Side-chain preferences of a minibinder modelled on the nuclease NrnA

The surface covered by the binder consisted of a long loop, a short strand and the amino-terminal end of the bacterial bifunctional oligoribonuclease and PAP phosphatase NrnA. It offered a mixture of nonpolar, polar and charged side chains, against which the 65-residue minibinder laid two helices. All structures and changes in binding described here were predicted by computation, and none was observed experimentally.

Target sequence: MMDRILDIIDRSRTFLISSHERLDGDAVGSELALYGLLRQTGKEADVYNQDATPENYRFLPGSQVIRQELPADCASRYDAAFIVDCSDLSRVGRGSEKIARIGTLVNIDHHISNSMFSEFSYVDPRASSTGELIYRLISRMGCSVTRDIATNLYAAILTDTGGFHYGTTGRETLIAAGNLVGWGADPQEISENIYENNPLAKIRLLSKALDTLTFDLDGRFGYMVVWQKDMQAVGAVPEHTEGFVDLPRSISGVEVSALFSEQHNGPFKVSFRSKGEVNVERVARAFDGGGHRNASACRIQGDFETVYSRVLDVIRDGI

Starting binder sequence: SYSKFGRKLKKKLLEVAAENDDLYELSLDAVEYFQDNDDLSDEEVIATVKEKFPQLVKYVEEVAQ

Backbone model:
């Protein structure tokens, strides 16, 4: 598949690059690395995302060029599109119908649930990140890696491995990261911008969430709740809950963690994490959600007691 | 898009690649092969697995059910 993707790059002049709604570091880093690569080879490229780039990723080289609007006729504007970190084209959100009209779609992804929606799908469910797959593509091309490309790929790999400690972190992952540092990625600068640039409101919200920390199933299930009243009291926004669910997961004996986030006039957003053999993608799917084996989410209507009881029943059956 | 069967098989082989260390590379090689040969009939896909990817035969049989 890589040689077919390289042929598409060689034969094409104008590219669209896009990824999923509610961007993460793998999506943004992968898009911007491809953007840098295509520009380096003399190609025209645009990057489109439905949602604004999260603040902790705006330091990434090229992030300022990302657009939130598409031209009316994508088929005439672009020879090909790269759809990265998406299990299905619908994951790009509002732009998916316009993008579907582009004559050549290339999908680069590492999700086990990938729908194989493209003739040019490069999918490896064991890759740590889409950024690692783009690293392999660049290595196959034999082109030089700029500091900007290295920074973007390092951020993608760093975030999707959870700082190199998830089970997808293999020998090849660490070799790729080492080479990217050698080409100018700065691990300290990248980690400071991604992980150590939190607003005070997020930290105060975490204090409120930690006061709710509760265990069930003999300590095998740990969870926290984020209430709207607590978000308002500290001036926080829903995006500030990113990463909270990892804290109960980190506790000795916990196999599954959940974060129950009360939505304004809406459902609970429930985020799941696991370690070891528990598959939380199946848990989320019971509520029309999804994700990965060890990280998933869903939305469940009802008051907390009802939502909790339903979630607990599904988790109990899956442990 | 050649067939529902071919797409179902590729999706199944992604699951095998994720879950089986011994079949990881072979399963991805098979996915790539069927992406490159998307005009095969269901019978030709089954025959190709038996000939070129014999370790994967049980999965093509599961998809065929």
């Amino acid at each position: 598949m890589m040689d077919r993707i390289l042929d598409i790059i060689d034969r094409s002049r104008t590219f669209l690059i896009s990824s999923h709604e509610r961007l993460d570091g793998d999506a943004v880093g992968s898009e911007l690395a491809l953007y840098g690569l295509l520009r380096q080879t003399g190609k025209e490229a645009d990057v489109y995302n439905q949602d604004a780039t999260p603040e902790n990723y705006r330091f990434l080289p090229g992030s300022q060029v990302i657009r939130q609007e598409l031209p009316a006729d994508c088929a005439s504007r672009y020879d090909a599109a790269f759809i990265v970190d998406c299990s299905d084209l619908s994951r790009v959100g509002r732009g998916s119908e316009k993008i579907a009209r582009i004559g050549t779609l290339v999908n680069i992804d590492h999700h086990i649930s990938n729908s194989m929606f493209s003739e040019f799908s490069y999918v490896d469910p064991r890759a740590s990140s889409t950024g690692e797959l783009i690293y392999r593509l660049i290595s196959r091309m034999g082109c030089s890696v700029t500091r900007d490309i290295a920074t973007n790929l390092y951020a993608a790999i760093l975030t999707d491995t959870g700082g190199f400690h998830y089970g997808t972190t293999g020998r090849e992952t660490l070799i790729a990261a080492g080479n990217l540092v050698g080409w100018g990625a700065d691990p300290q600068e990248i980690s400071e911008n991604i992980y150590e640039n939190n607003p005070l409101a997020k930290i105060r919200l975490l204090s409120k969430a930690l006061d709710t920390l509760t265990f069930d199933l003999d300590g095998r299930f740990g969870y926290m709740v984020v209430w709207q009243k607590d978000m308002q009291a500290v001036g926080a926004v829903p995006e500030h809950t990113e990463g909270f669910v990892d804290l109960p997961r980190s506790i000795s004996g916990v196999e599954v963690s959940a974060l129950f986030s009360e939505q304004h006039n809406g459902p609970f957003k429930v985020s799941f994490r696991s370690k070891g053999e528990v598959n939380v993608e199946r848990v989320a799917r019971a509520f029309d959600g999804g994700g990965h084996r060890n990280a998933s989410a869903c939305r469940i209507q009802g008051d907390f007691e009802t939502v909790y009881s339903r979630v607990l029943d599904v988790i109990r059956d899956g442990i | 898009s050649y067939s529902k069967f071919g797409r179902k098989l590729k999706k199944k082989l992604l699951e095998v690649a994720a879950e089986n260390d011994d079949l990881y590379e072979l399963s991805l090689d098979a996915v790539e092969y069927f992406q490159d040969n998307d005009d095969l009939s269901d019978e030709e896909v089954i025959a190709t697995v038996k000939e070129k990817f014999p370790q994967l035969v049980k999965y093509v049989e599961e998809v065929a059910q």

Each variant was made from, and compared with, the best design up to that point, termed the template.

The mutation R7M, in the binder's first helix, was expected to reduce affinity. Arg7 had rested against Ser115 of the target, whereas methionine found no stable partner, and binder Lys10 also lost contact with target Met116. A long side chain with a polar tip probably suited this exposed loop better.

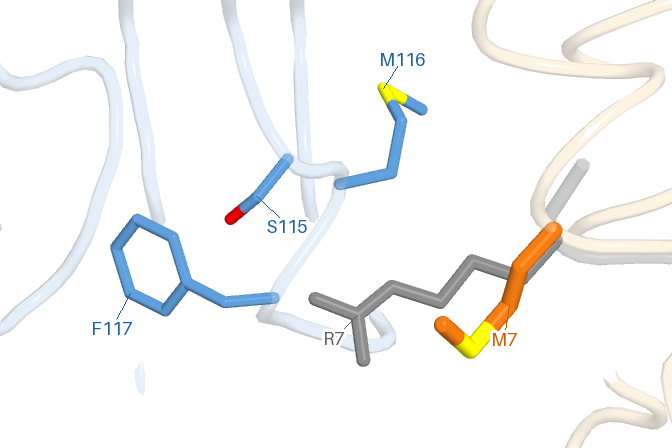
R7M beside target Ser115, Met116 and Phe117, with the old side chain in gray, the new one in orange and target residues in blue. The close-ups each come from a single predicted structure, whose polar contacts are dashed; the description keeps to bonds found in a majority of the models.

With L14K, the modelled interaction became much weaker. Leu14, further along the same helix, had packed against target Met116 and Val123, and the lysine variant could not be placed on the target with confidence. Burying a charge against these nonpolar side chains was likely to be costly.

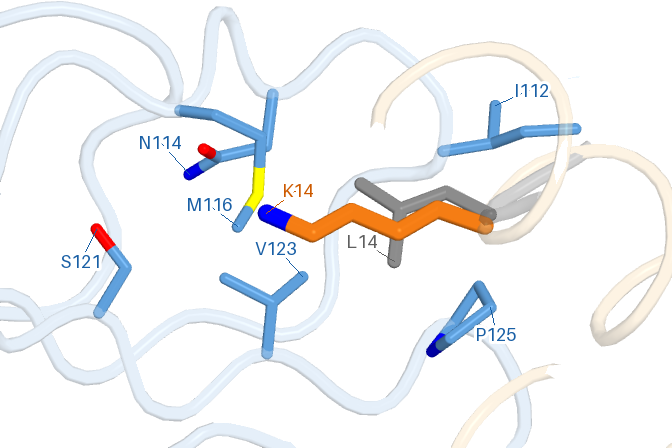
L14K laid onto the template's pose, with target Ile112, Asn114, Met116, Ser121, Val123 and Pro125.

L14Q was also far inferior by the score, and again no reliable binding arrangement emerged. Since glutamine is neutral, charge alone could not account for both results. The patch more probably required a hydrophobic partner such as leucine.

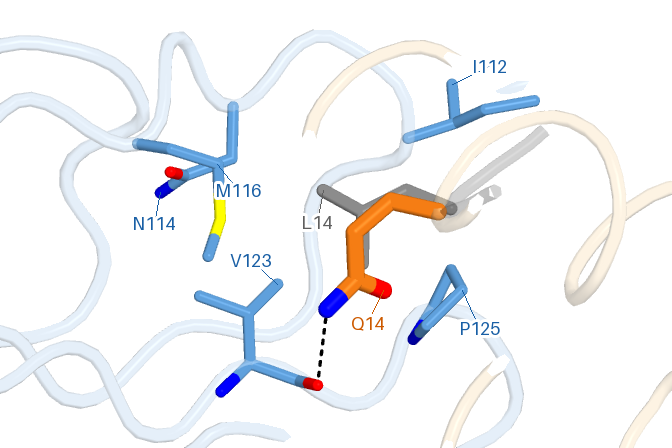
L14Q among target Ile112, Asn114, Met116, Val123 and Pro125.

A17I was expected to reduce affinity sharply. Binder Ala17, late in the first helix, had hydrogen-bonded through its backbone to target Arg126, but with isoleucine the binder's position became uncertain. A branched side chain may have obstructed that close approach.

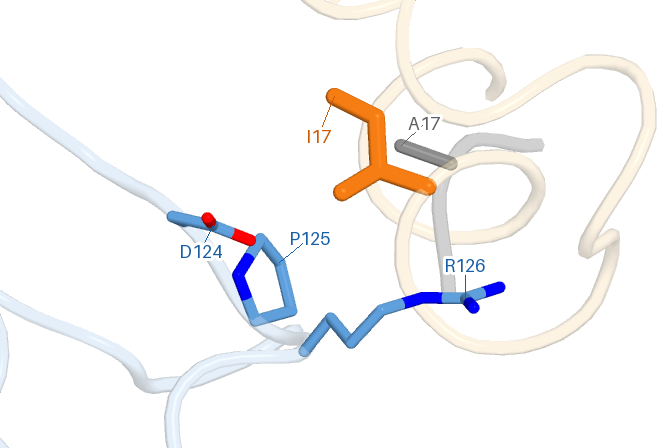
A17I next to target Asp124, Pro125 and Arg126.

A17F likewise made the modelled interaction much weaker and yielded no dependable pose. Although aromatic rings can stack on arginine, there was apparently too little room for one here.

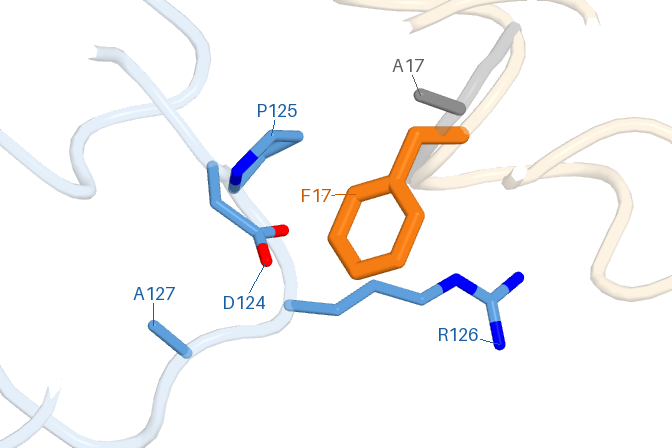
A17F superimposed on the template's pose, with target Asp124, Pro125, Arg126 and Ala127.

The acidic substitution A17E was far inferior by the score. Glutamate could in principle have paired with target Arg126, yet no convincing complex was obtained, which suggested that opposite charge did not compensate for added size.

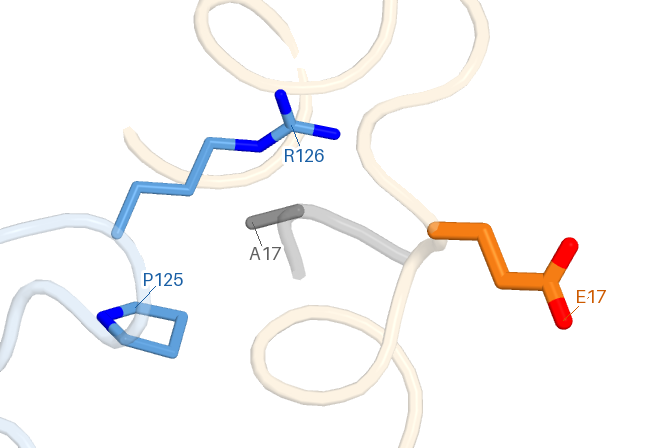
A17E laid onto the template's pose, near target Pro125 and Arg126.

For A17G, predicted affinity also fell steeply. The backbone hydrogen bond to target Arg126 survived, and binder Arg7 and Leu14 gained contacts with target Phe117 and Pro125, respectively, so the contacts did not explain the loss. Glycine tends to destabilize helices, and alanine may have outperformed all four replacements by being both small and a good helix former.

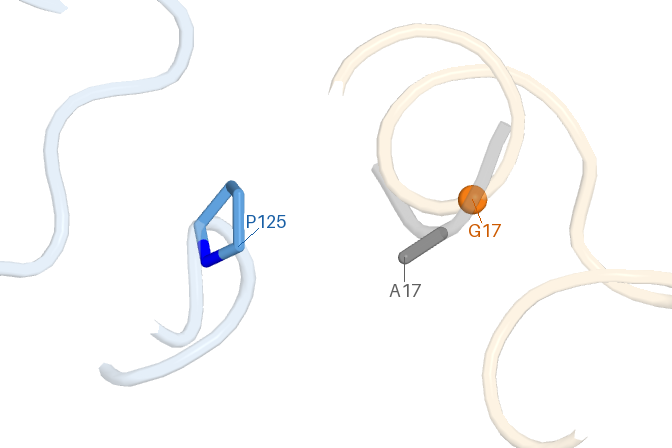
A17G beside target Pro125.

D36E, in the binder's second helix, left the modelled interaction essentially unchanged. Asp36 had formed a salt bridge with target Arg4, whereas the longer glutamate only leaned against it. Binder Tyr2 meanwhile reached target Glu119, and binder Arg7 hydrogen-bonded to target Ser115, possibly offsetting the loss. The starting design remained the template.

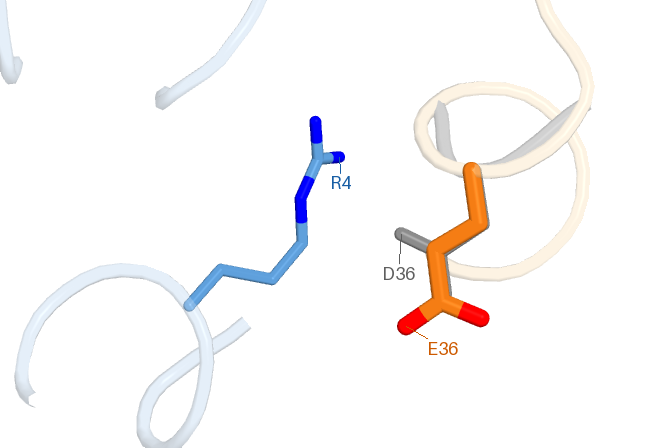
D36E alongside target Arg4.

Y24V, early in the second helix, was expected to enhance affinity. Tyr24 had hydrogen-bonded to target Asp124 and packed against both it and Arg126, while valine made no lasting contact. The binder shifted, bringing its Arg7 against target Met116, Ser118 and Glu119. In exchange, binder Leu14 left target Val123, binder Glu15 left target Ile112, and the backbone bond from binder Ala17 to target Arg126 disappeared. The bulky tyrosine, despite its own contacts, may have held the helices away from a more favorable position. This variant became the template.

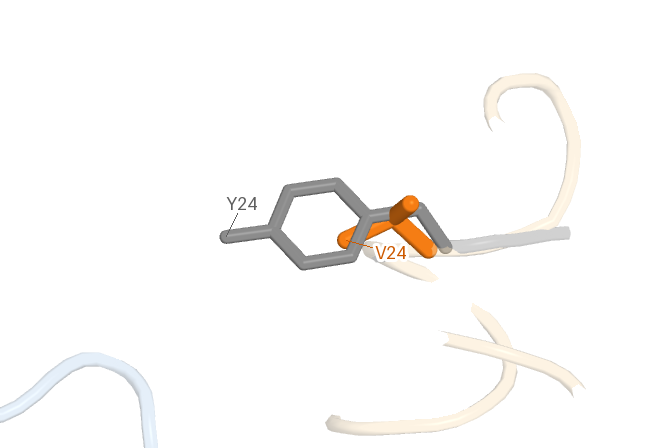
Y24V with the old binder laid onto the new pose, where no target residue lies close enough to be drawn.

Adding E32Q made the modelled interaction stronger. In the shifted pose, binder Glu32, midway along the second helix, had formed a salt bridge with target Arg126. Glutamine instead hydrogen-bonded to target Tyr122, and a salt bridge appeared between binder Glu19 and target Arg285. The neutral amide, able both to donate and to accept hydrogen bonds, may have suited the target's strand better than a carboxylate. Y24V+E32Q was carried forward as the template.

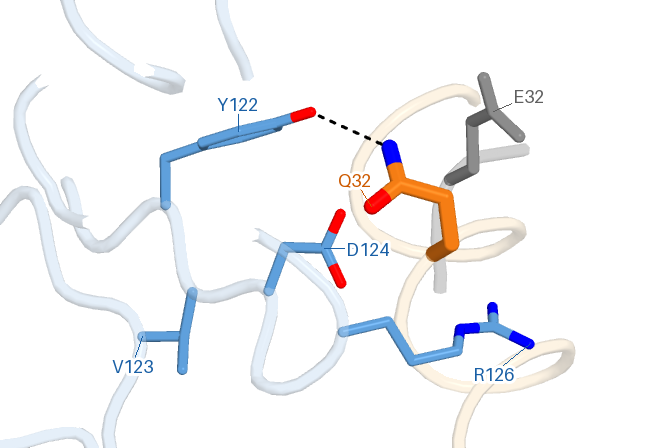
E32Q with target Tyr122, Val123, Asp124 and Arg126.

K10L, in the first helix, was level with the template by the score and was not retained. Leucine packed against target Met116 as lysine had, suggesting that a stretch of hydrocarbon sufficed there. At the binder's amino terminus, Ser1 gained contacts with target Glu119 and Phe120, and Tyr2 exchanged target Arg4 for Met116.

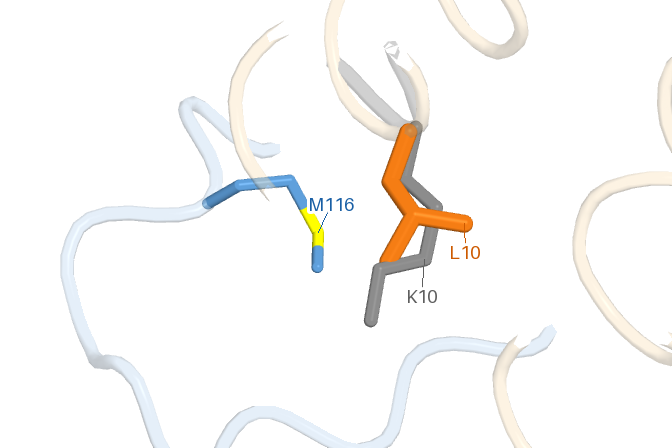
K10L against target Met116.

V24K was not expected to alter affinity appreciably, and valine was kept. Where valine had had no steady partner, lysine brought a positive charge near target Arg293. Binder Asp38 gained a backbone hydrogen bond to target Arg4, while binder Leu28 lost one to target Arg126. The flexible lysine may have been exposed enough for the repulsion to matter little.

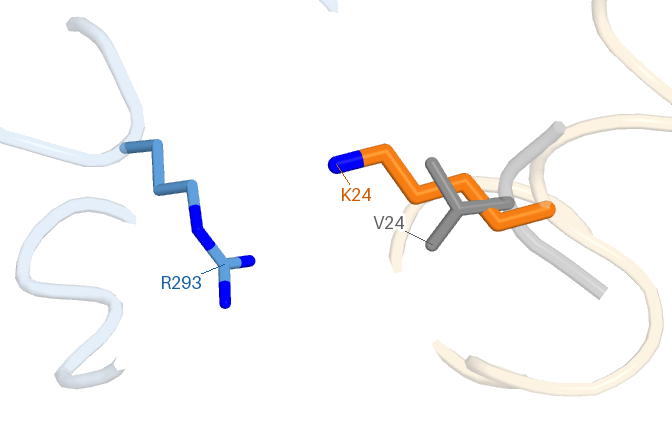
V24K near target Arg293.

With L26E, the modelled interaction stayed about the same and the template stood. Neither leucine nor glutamate at this second-helix position engaged the target consistently, which probably explained the tolerance. The backbone bond between binder Asp38 and target Arg4 appeared here too.

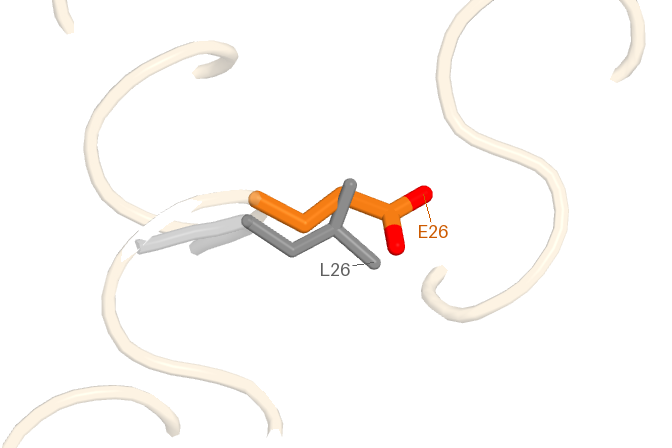
L26E, with no target residue near enough to be shown.

D39E, in the loop after the second helix, was comparable by the score and was not adopted. Both acidic side chains only grazed target Arg4. The salt bridge between binder Glu19 and target Arg285 was lost without evident cost, suggesting that it contributed little.

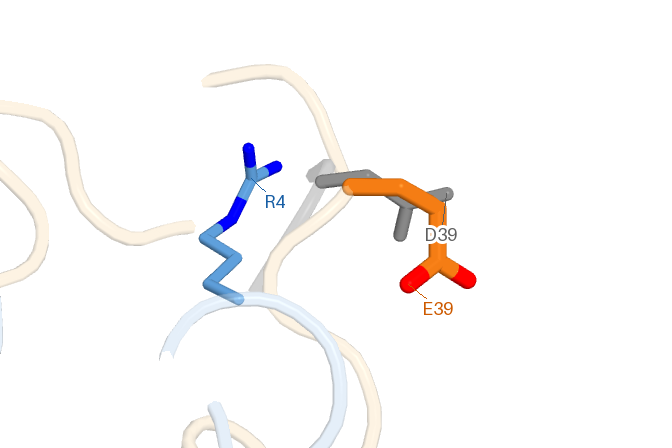
D39E near target Arg4.

Q35W was expected to reduce affinity greatly. Binder Gln35, late in the second helix, had packed against target Tyr122 and Val123, hydrogen-bonded to the backbone of Val123, and formed a backbone-to-backbone bond with target Met1. Tryptophan preserved these interactions and added packing against target Met1, Met116 and Ser121, while binder Glu25 gained a backbone bond to target Arg126. However, binder Gln32 lost its bond to target Tyr122, binder Leu28 its backbone bond to target Arg126, and binder Leu14 its contact with target Asn114. The large ring may have wedged neighboring parts of the interface apart.

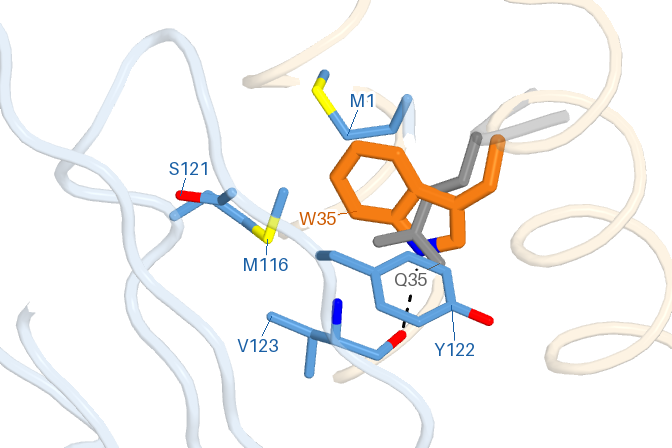
Q35W among target Met1, Met116, Ser121, Tyr122 and Val123.

The best design overall was therefore Y24V+E32Q, which was far superior to the starting binder by the score and had a confidently predicted interface.

Final binder sequence: SYSKFGRKLKKKLLEVAAENDDLVELSLDAVQYFQDNDDLSDEEVIATVKEKFPQLVKYVEEVAQ

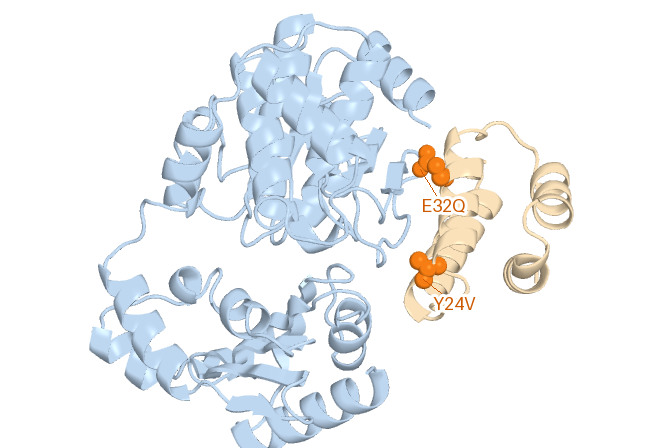
The final complex, with the target in pale blue, the binder in pale orange and the side chains that differ from the start as orange spheres.

Taken together, the predictions favored a first helix that followed the target's loop, with arginine at binder position 7 reaching the Phe117 backbone, Ser118 and Glu119, and either lysine or leucine at position 10 against Met116. They favored leucine at position 14, which finally lay against target Asn114 and Pro125, and alanine at position 17, although both were tested only before the pose shifted. On the second helix, they preferred glutamines at positions 32 and 35, hydrogen-bonding to target Tyr122 and the Val123 backbone, and a residue less bulky than tyrosine at position 24.

Around this center, binder Leu28 packed on target Pro125 and Arg126, and acidic residues met the target's arginines: Glu25 and Asp29 with Arg126, Asp21 with Arg282, Glu19 with Arg285, and Asp38 with Arg4. These positions were not mutated, so their individual worth remained uncertain. The predictions argued against methionine at binder position 7, polar side chains at 14, glycine or larger residues at 17, and tryptophan at 35, where additional contact came with a much weaker modelled interaction.